The binder covered a largely basic surface of large ribosomal subunit protein uL23 from Spirochaetia, made up of exposed strands and the helices beside them. The starting design, a 93-residue minibinder, paired a strand with one of the target's and laid its third helix alongside. All structures and binding effects came from calculation, and none from experiment.

Target: MDYNDVIIRPVLSEKSTELSESAKYVFRVSLKANKHMIKKAVKEIFNVTAERVNVLIVRGKQKRVRHQYGITPAWKKAIVTLKEGEKIDLFENQ

Starting design: SPYYFEFKSNEEALEMLRELLAAEELDDEYTTAALRGIIELIGEQNGKEIIPEEDATPLDLAEILLTVAEEKGNPEYAEIIEETIGLIRKAQQ

Predicted structure:
């Protein structure tokens, strides 16, 4: 899998600044991605070293009653903790 | 795992975390089930199902819990979860 296909986009919340102060960053990643692929992708894309990567699946329980859509598709979230002193600037690469 | 936990309120989840901190020794299966139950509670409170990886260790689950709680603005969890992480790290030494 190409490193550019592993990390889809950052997951930004009103708490993202506080998480970055703890060197933690949250990404949506490919459902096929594992911790090793994510560590390598973070190094190749952002030139930083992930000390820890935690992955989890998020699945919606909501059902759309008026238009008969089912449960929203699952997606994979990665929590990337960097080595002390390293940062990812999610806004300056625009 | 012989353990299963379903939490219905933040108060129940916080009581579980206090129990873990008061325990003389941490049992990995008990701790894993407790942390997964609390993660499930937070997911339910936000209309989501949150499914950590199957081989997540107690430390992995505690780190996930801390991050998810911080993302949802649940400060009452942060201090006790950080203490729980510290306890788990000591047990791995």
């Amino acid at each position: 899998m190409d490193y550019n296909d592993v990390i889809i986009r950052p997951v930004l919340s009103e708490k993202s600044t506080e998480l970055s102060e703890s060197a933690k960053y949250v990404f949506r990643v490919s459902l096929k991605a594992n911790k090793h692929m994510i560590k390598k992708a973070v190094k190749e894309i952002f030139n930083v070293t992930a000390e820890r990567v935690n992955v989890l699946i998020v699945r919606g329980k909501q059902k759309r009653v008026r238009h008969q859509y089912g449960i929203t598709p699952a997606w994979k979230k990665a929590i990337v903790t960097l080595k002390e002193g390293e940062k990812i600037d999610l806004f300056e690469n625009q | 795992s012989p353990y299963y936990f379903e939490f219905k309120s933040n108060e129940e989840a916080l009581e579980m975390l206090r129990e873990l901190l008061a325990a003389e020794e941490l049992d990995d299966e008990y701790t894993t089930a407790a942390l997964r139950g609390i993660i499930e509670l937070i997911g339910e409170q936000n209309g989501k199902e949150i499914i950590p990886e199957e081989d997540a260790t107690p430390l992995d689950l505690a780190e996930i819990l801390l991050t998810v709680a911080e993302e949802k603005g649940n400060p009452e969890y942060a201090e006790i979860i950080e203490e729980t992480i510290g306890l788990i790290r000591k047990a791995q030494q």

Every replacement was made in the binder, and each mutant was built from and compared with the incumbent, the best design up to that point.

The first mutant combined E53W and L66E. Loop residue E53 had formed a salt bridge with target K35 and packed against target V55, while L66 in the third helix grazed target K24. Predicted affinity relative to the incumbent fell sharply. No reliable pose emerged, and the lost salt bridge was a plausible but unseparated cause.

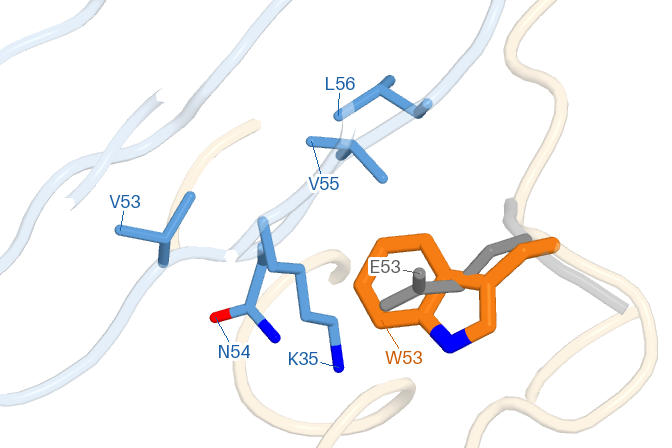
E53W laid onto the earlier pose near target K35 and V55, with the old side chain gray, the new one orange and target residues blue. Dashes in these pictures mark polar contacts in a single prediction; the text goes by what most predictions agree on, which may be fewer bonds.

E49A was paired with D60M. Strand residue E49 had held target R59 through backbone hydrogen bonding, packing and a salt bridge; D60, in the third helix, had a salt bridge to target K35 and a hydrogen bond to target N54. The prediction was a probable severe impairment. The complex could not be modelled confidently, perhaps because both replacements removed acids facing positive charges.

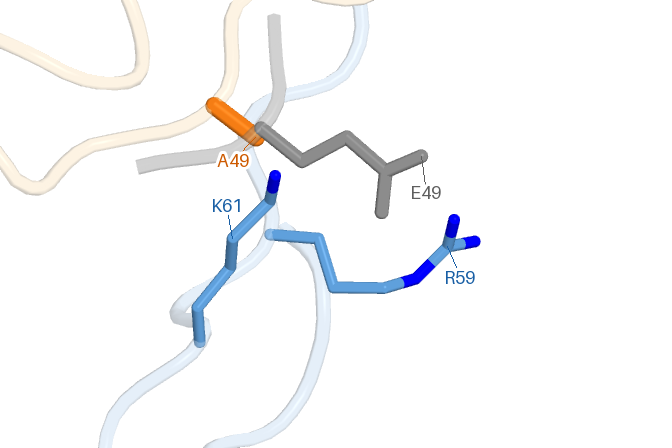
E49A superimposed on the earlier pose, with target R59 and K61.

I50G and E63F altered a strand residue that brushed target L56 and I57 and a helix residue resting against target R52. The mutant's computed affinity decreased greatly, and its placement was uncertain. Glycine may have loosened the strand, or phenylalanine may have suited the basic surroundings poorly.

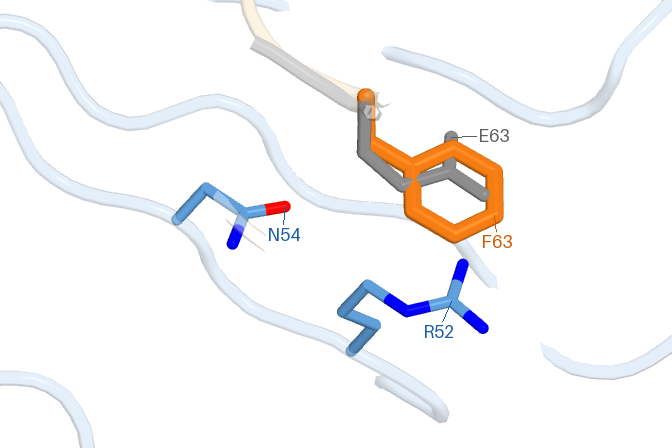
E63F overlaid on the earlier pose, with target R52 and N54.

E53R, made alone, reversed the charge of the glutamate lying against target K35 and V55. The computed binding call was a large loss. No dependable pose remained, so this single change sufficed to upset the model, probably by turning attraction to K35 into repulsion.

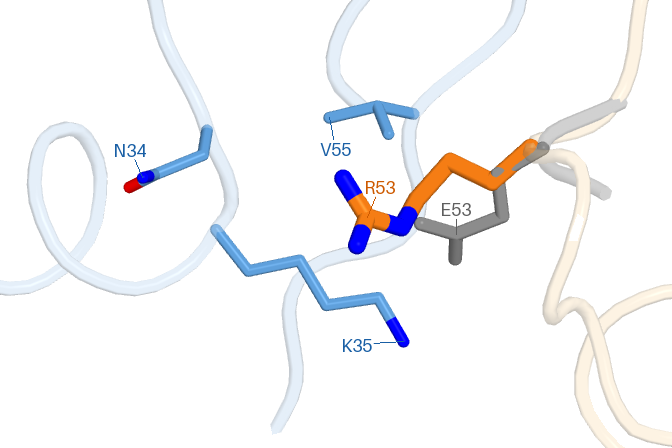
E53R set on the earlier pose, with target N34, K35 and V55.

G43A and E83L lay in the second and fourth helices, where neither original residue consistently touched the target. For this mutant, predicted affinity fell. Both positions stayed clear of the target, although binder E44 gained packing on target K61 and binder E63 a salt bridge to target K24. These contacts did not explain the decline.

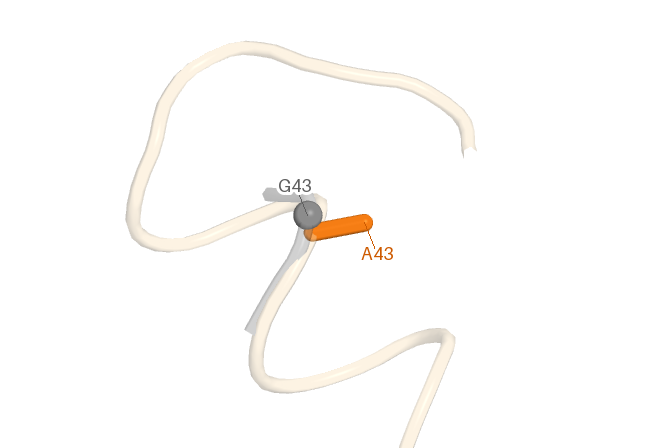
G43A, with no target residue near enough to draw.

E53L and D60A removed the acids paired with target K35, which had also contacted target V55 and N54, respectively. Modelling indicated a probable heavy impairment and gave no trustworthy pose. Nonpolar side chains presumably could not compensate the lysine's charge.

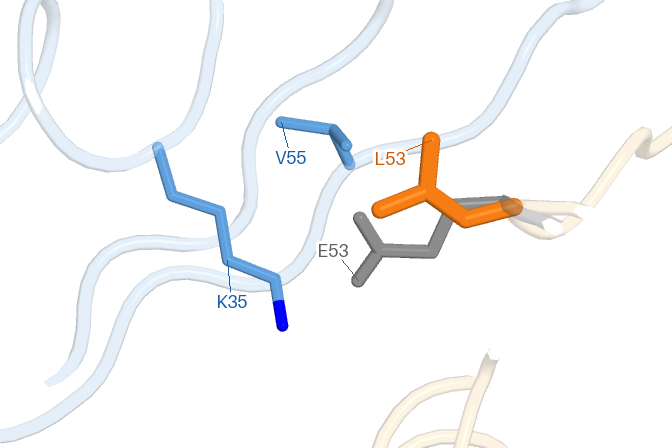
E53L laid onto the earlier pose, with target K35 and V55.

G86E replaced a fourth-helix glycine that had no lasting target contact. Predicted affinity was essentially maintained. The glutamate also found no partner, suggesting that added negative charge offered little at a distance.

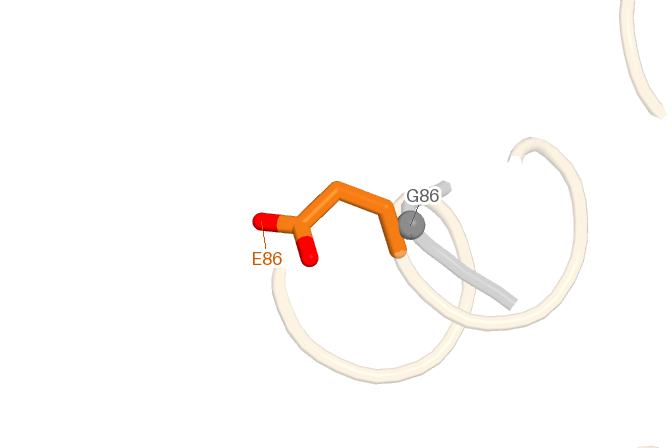
G86E, with no target residue within drawing range.

E44L changed a second-helix residue that only skimmed target K61. The computed call was no appreciable change. Leucine did pack against K61, but this peripheral contact apparently added little, and the starting design remained the incumbent.

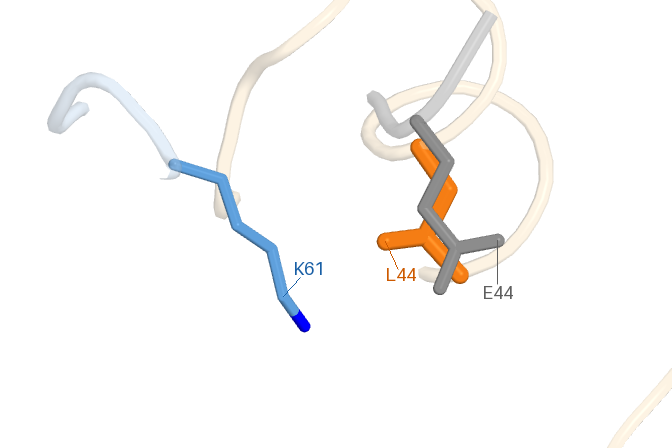
E44L beside target K61.

I51N came with E71Q. Strand residue I51 had packed on target I57 and hydrogen-bonded to its backbone, and E71 in the third helix had formed a salt bridge with target K77. Modelled affinity fell steeply, with no credible pose. Either a polar group at a hydrophobic strand contact or the neutralized acid could have been responsible.

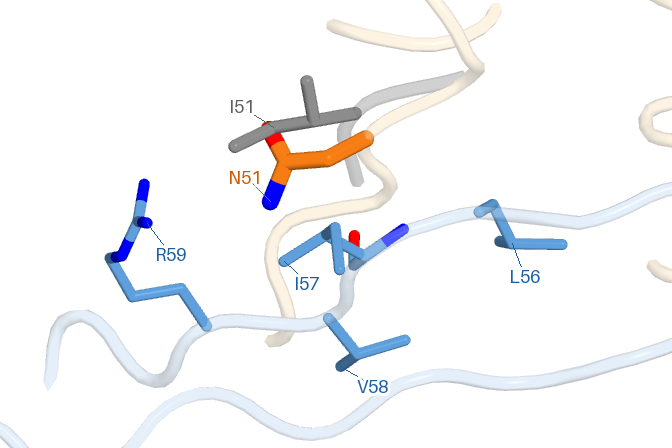
I51N superimposed on the earlier pose, with target L56, I57, V58 and R59.

M16A and K48L changed a first-helix residue away from the interface and a strand residue lying on target V58. The prediction was a probable improvement, and this mutant became the incumbent. L48 kept the V58 contact and A16 made none; elsewhere, binder E63 gained a salt bridge to target K24 and binder T67 packed on target L19. Leucine plausibly suited the valine better and removed a positive charge near target R59 and K61, although its effect was not separated from that of M16A.

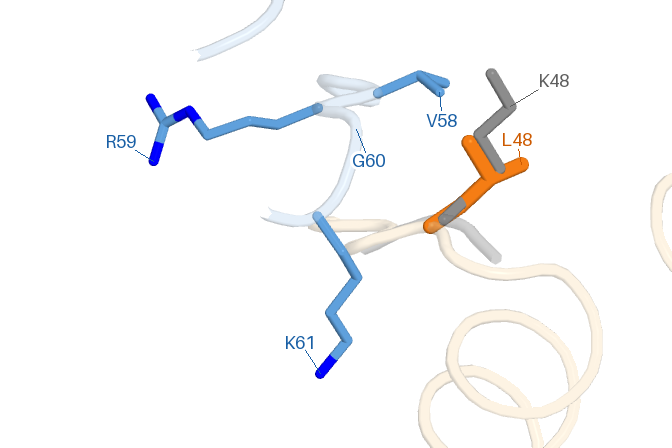
K48L with target V58, R59, G60 and K61.

A23E, E44A, L65A and G86A were made together. Of the original residues only E44 had a steady contact, now packing on target K61. Computed affinity held about steady, and the incumbent was retained. A44 scarcely reached K61 and the others stayed off the target, again suggesting that position 44 mattered little.

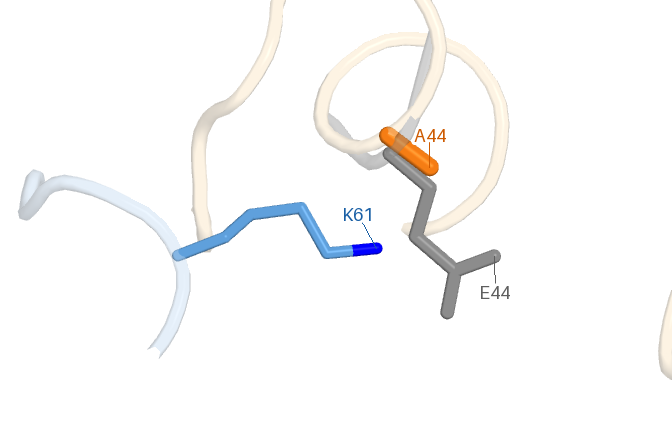
E44A beside target K61.

The next mutant carried E49D, E53T, D60E and L66M. The original residues had engaged, in order, target R59; K35 and V55; K35 and N54; and, faintly, K24. The predicted call was a major loss, without a reliable pose. E49D and D60E conserved charge but altered reach, which may have mattered, though removing the acid at 53 could have been enough.

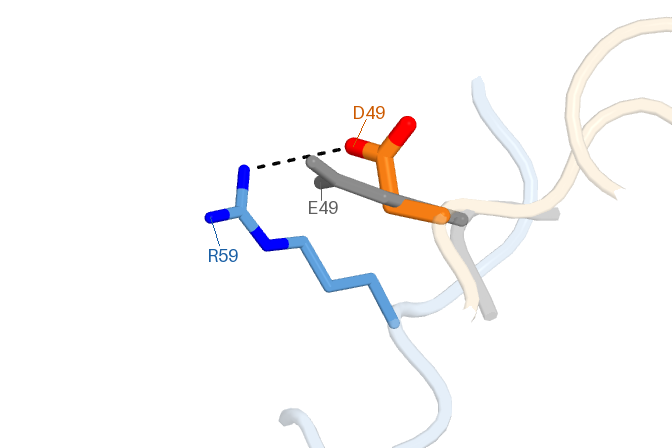
E49D with target R59.

Y4H replaced a loop tyrosine near the N terminus that had no regular target contact. Predicted affinity rose relative to the incumbent, and the replacement was carried forward. H4 did not engage the target either, but binder I64 regained the packing on target L56 seen in the starting design. Any effect was presumably indirect, and the contacts did not establish its cause.

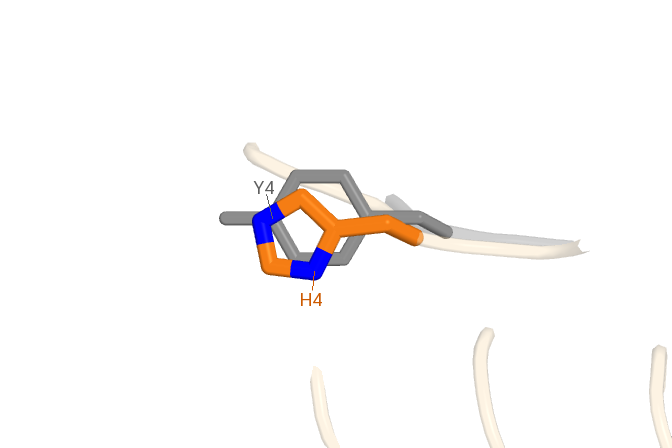
Y4H, with no target residue close enough to show.

L48Q, I50V, D60L and I64L spanned the strand and third helix. L48 had rested on target V58, I50 had brushed target L56 and I57, and I64 had packed on target N54 and L56. D60 had hydrogen-bonded to N54 and by now bridged target K35 and R52. The model indicated a probable severe impairment and yielded no firm pose. Losing the aspartate's polar network was a likely contributor, confounded with the altered hydrophobic packing.

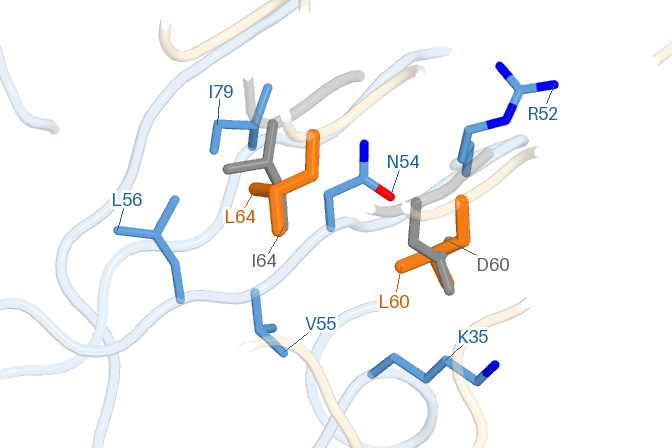
I64L and D60L with target K35, R52, N54, V55, L56 and I79.

T32A, in the second helix, and G73E, in a loop, replaced residues without persistent target contacts. Expected affinity was roughly maintained, and neither was kept. A32 stayed clear, E73 packed on target K15 but approached the like-charged target E14, and binder D60 lost its salt bridge to target K35. Favorable and unfavorable changes may have cancelled.

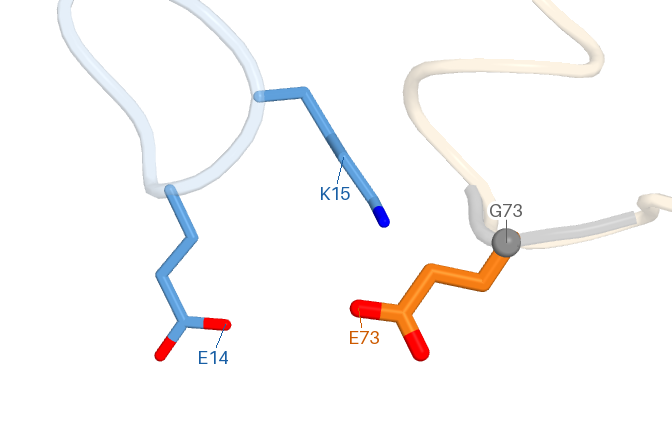
G73E with target E14 and K15.

P52L, T67I, V68L and E70I altered a loop and the third helix. T67 had packed on target L19 and I79 and hydrogen-bonded to target K24. The others made only glancing contacts with the target: P52 with V55 and L56, V68 with L56, and E70 by this stage with K15 and L19. The computed call was a gain, and the mutant became the incumbent. I67 gave up the hydrogen bond but kept its packing, I70 settled onto K15 and L19, and binder I50 closed onto L56. L52 still only grazed L56, as did L68, which also brushed target K77. Better hydrophobic coverage around L19 was a likely reason, although no replacement was isolated.

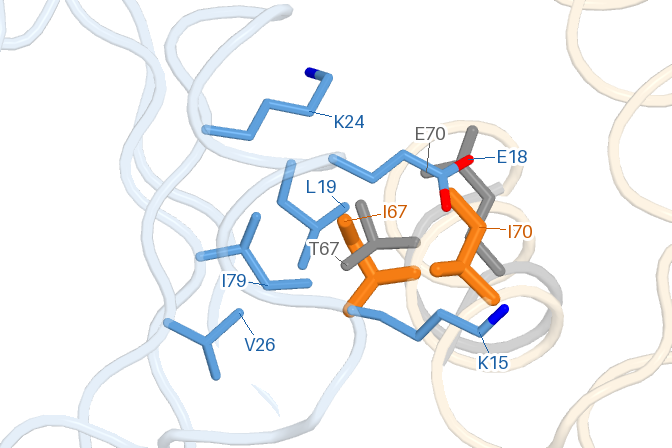
T67I and E70I with target K15, E18, L19, K24, V26 and I79.

This was the best design overall, carrying Y4H, M16A, K48L, P52L, T67I, V68L and E70I. Its interface was confidently modelled, and it was predicted to bind far better than the starting design.

Final design: SPYHFEFKSNEEALEALRELLAAEELDDEYTTAALRGIIELIGEQNGLEIILEEDATPLDLAEILLILAIEKGNPEYAEIIEETIGLIRKAQQ

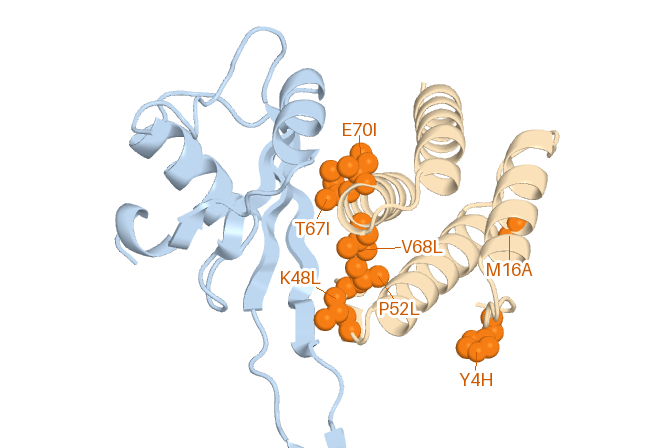
The final complex, with the target pale blue, the binder pale orange and side chains differing from the start as orange spheres.

Overall, the predictions favored a binder strand whose backbone at 47, 49 and 51 paired with target K61, R59 and I57, with aliphatic side chains at 48, 50 and 51 covering target V58, L56 and I57. Along the third helix they favored isoleucine at 64 against target N54 and L56, and at 67 and 70 around target L19. Acids completed the interface: binder E49 for target R59, E53 for K35, D60 for K35 and R52, E63 for K24, and E71 for K77.

The predictions argued most directly against a positive charge at binder position 53. Neutralizing or resizing the interface acids, or putting glycine or polar residues at the strand's hydrophobic positions, also accompanied large predicted losses, though only in combination. Extra packing at position 44 and a distant acid at 86 brought no predicted benefit.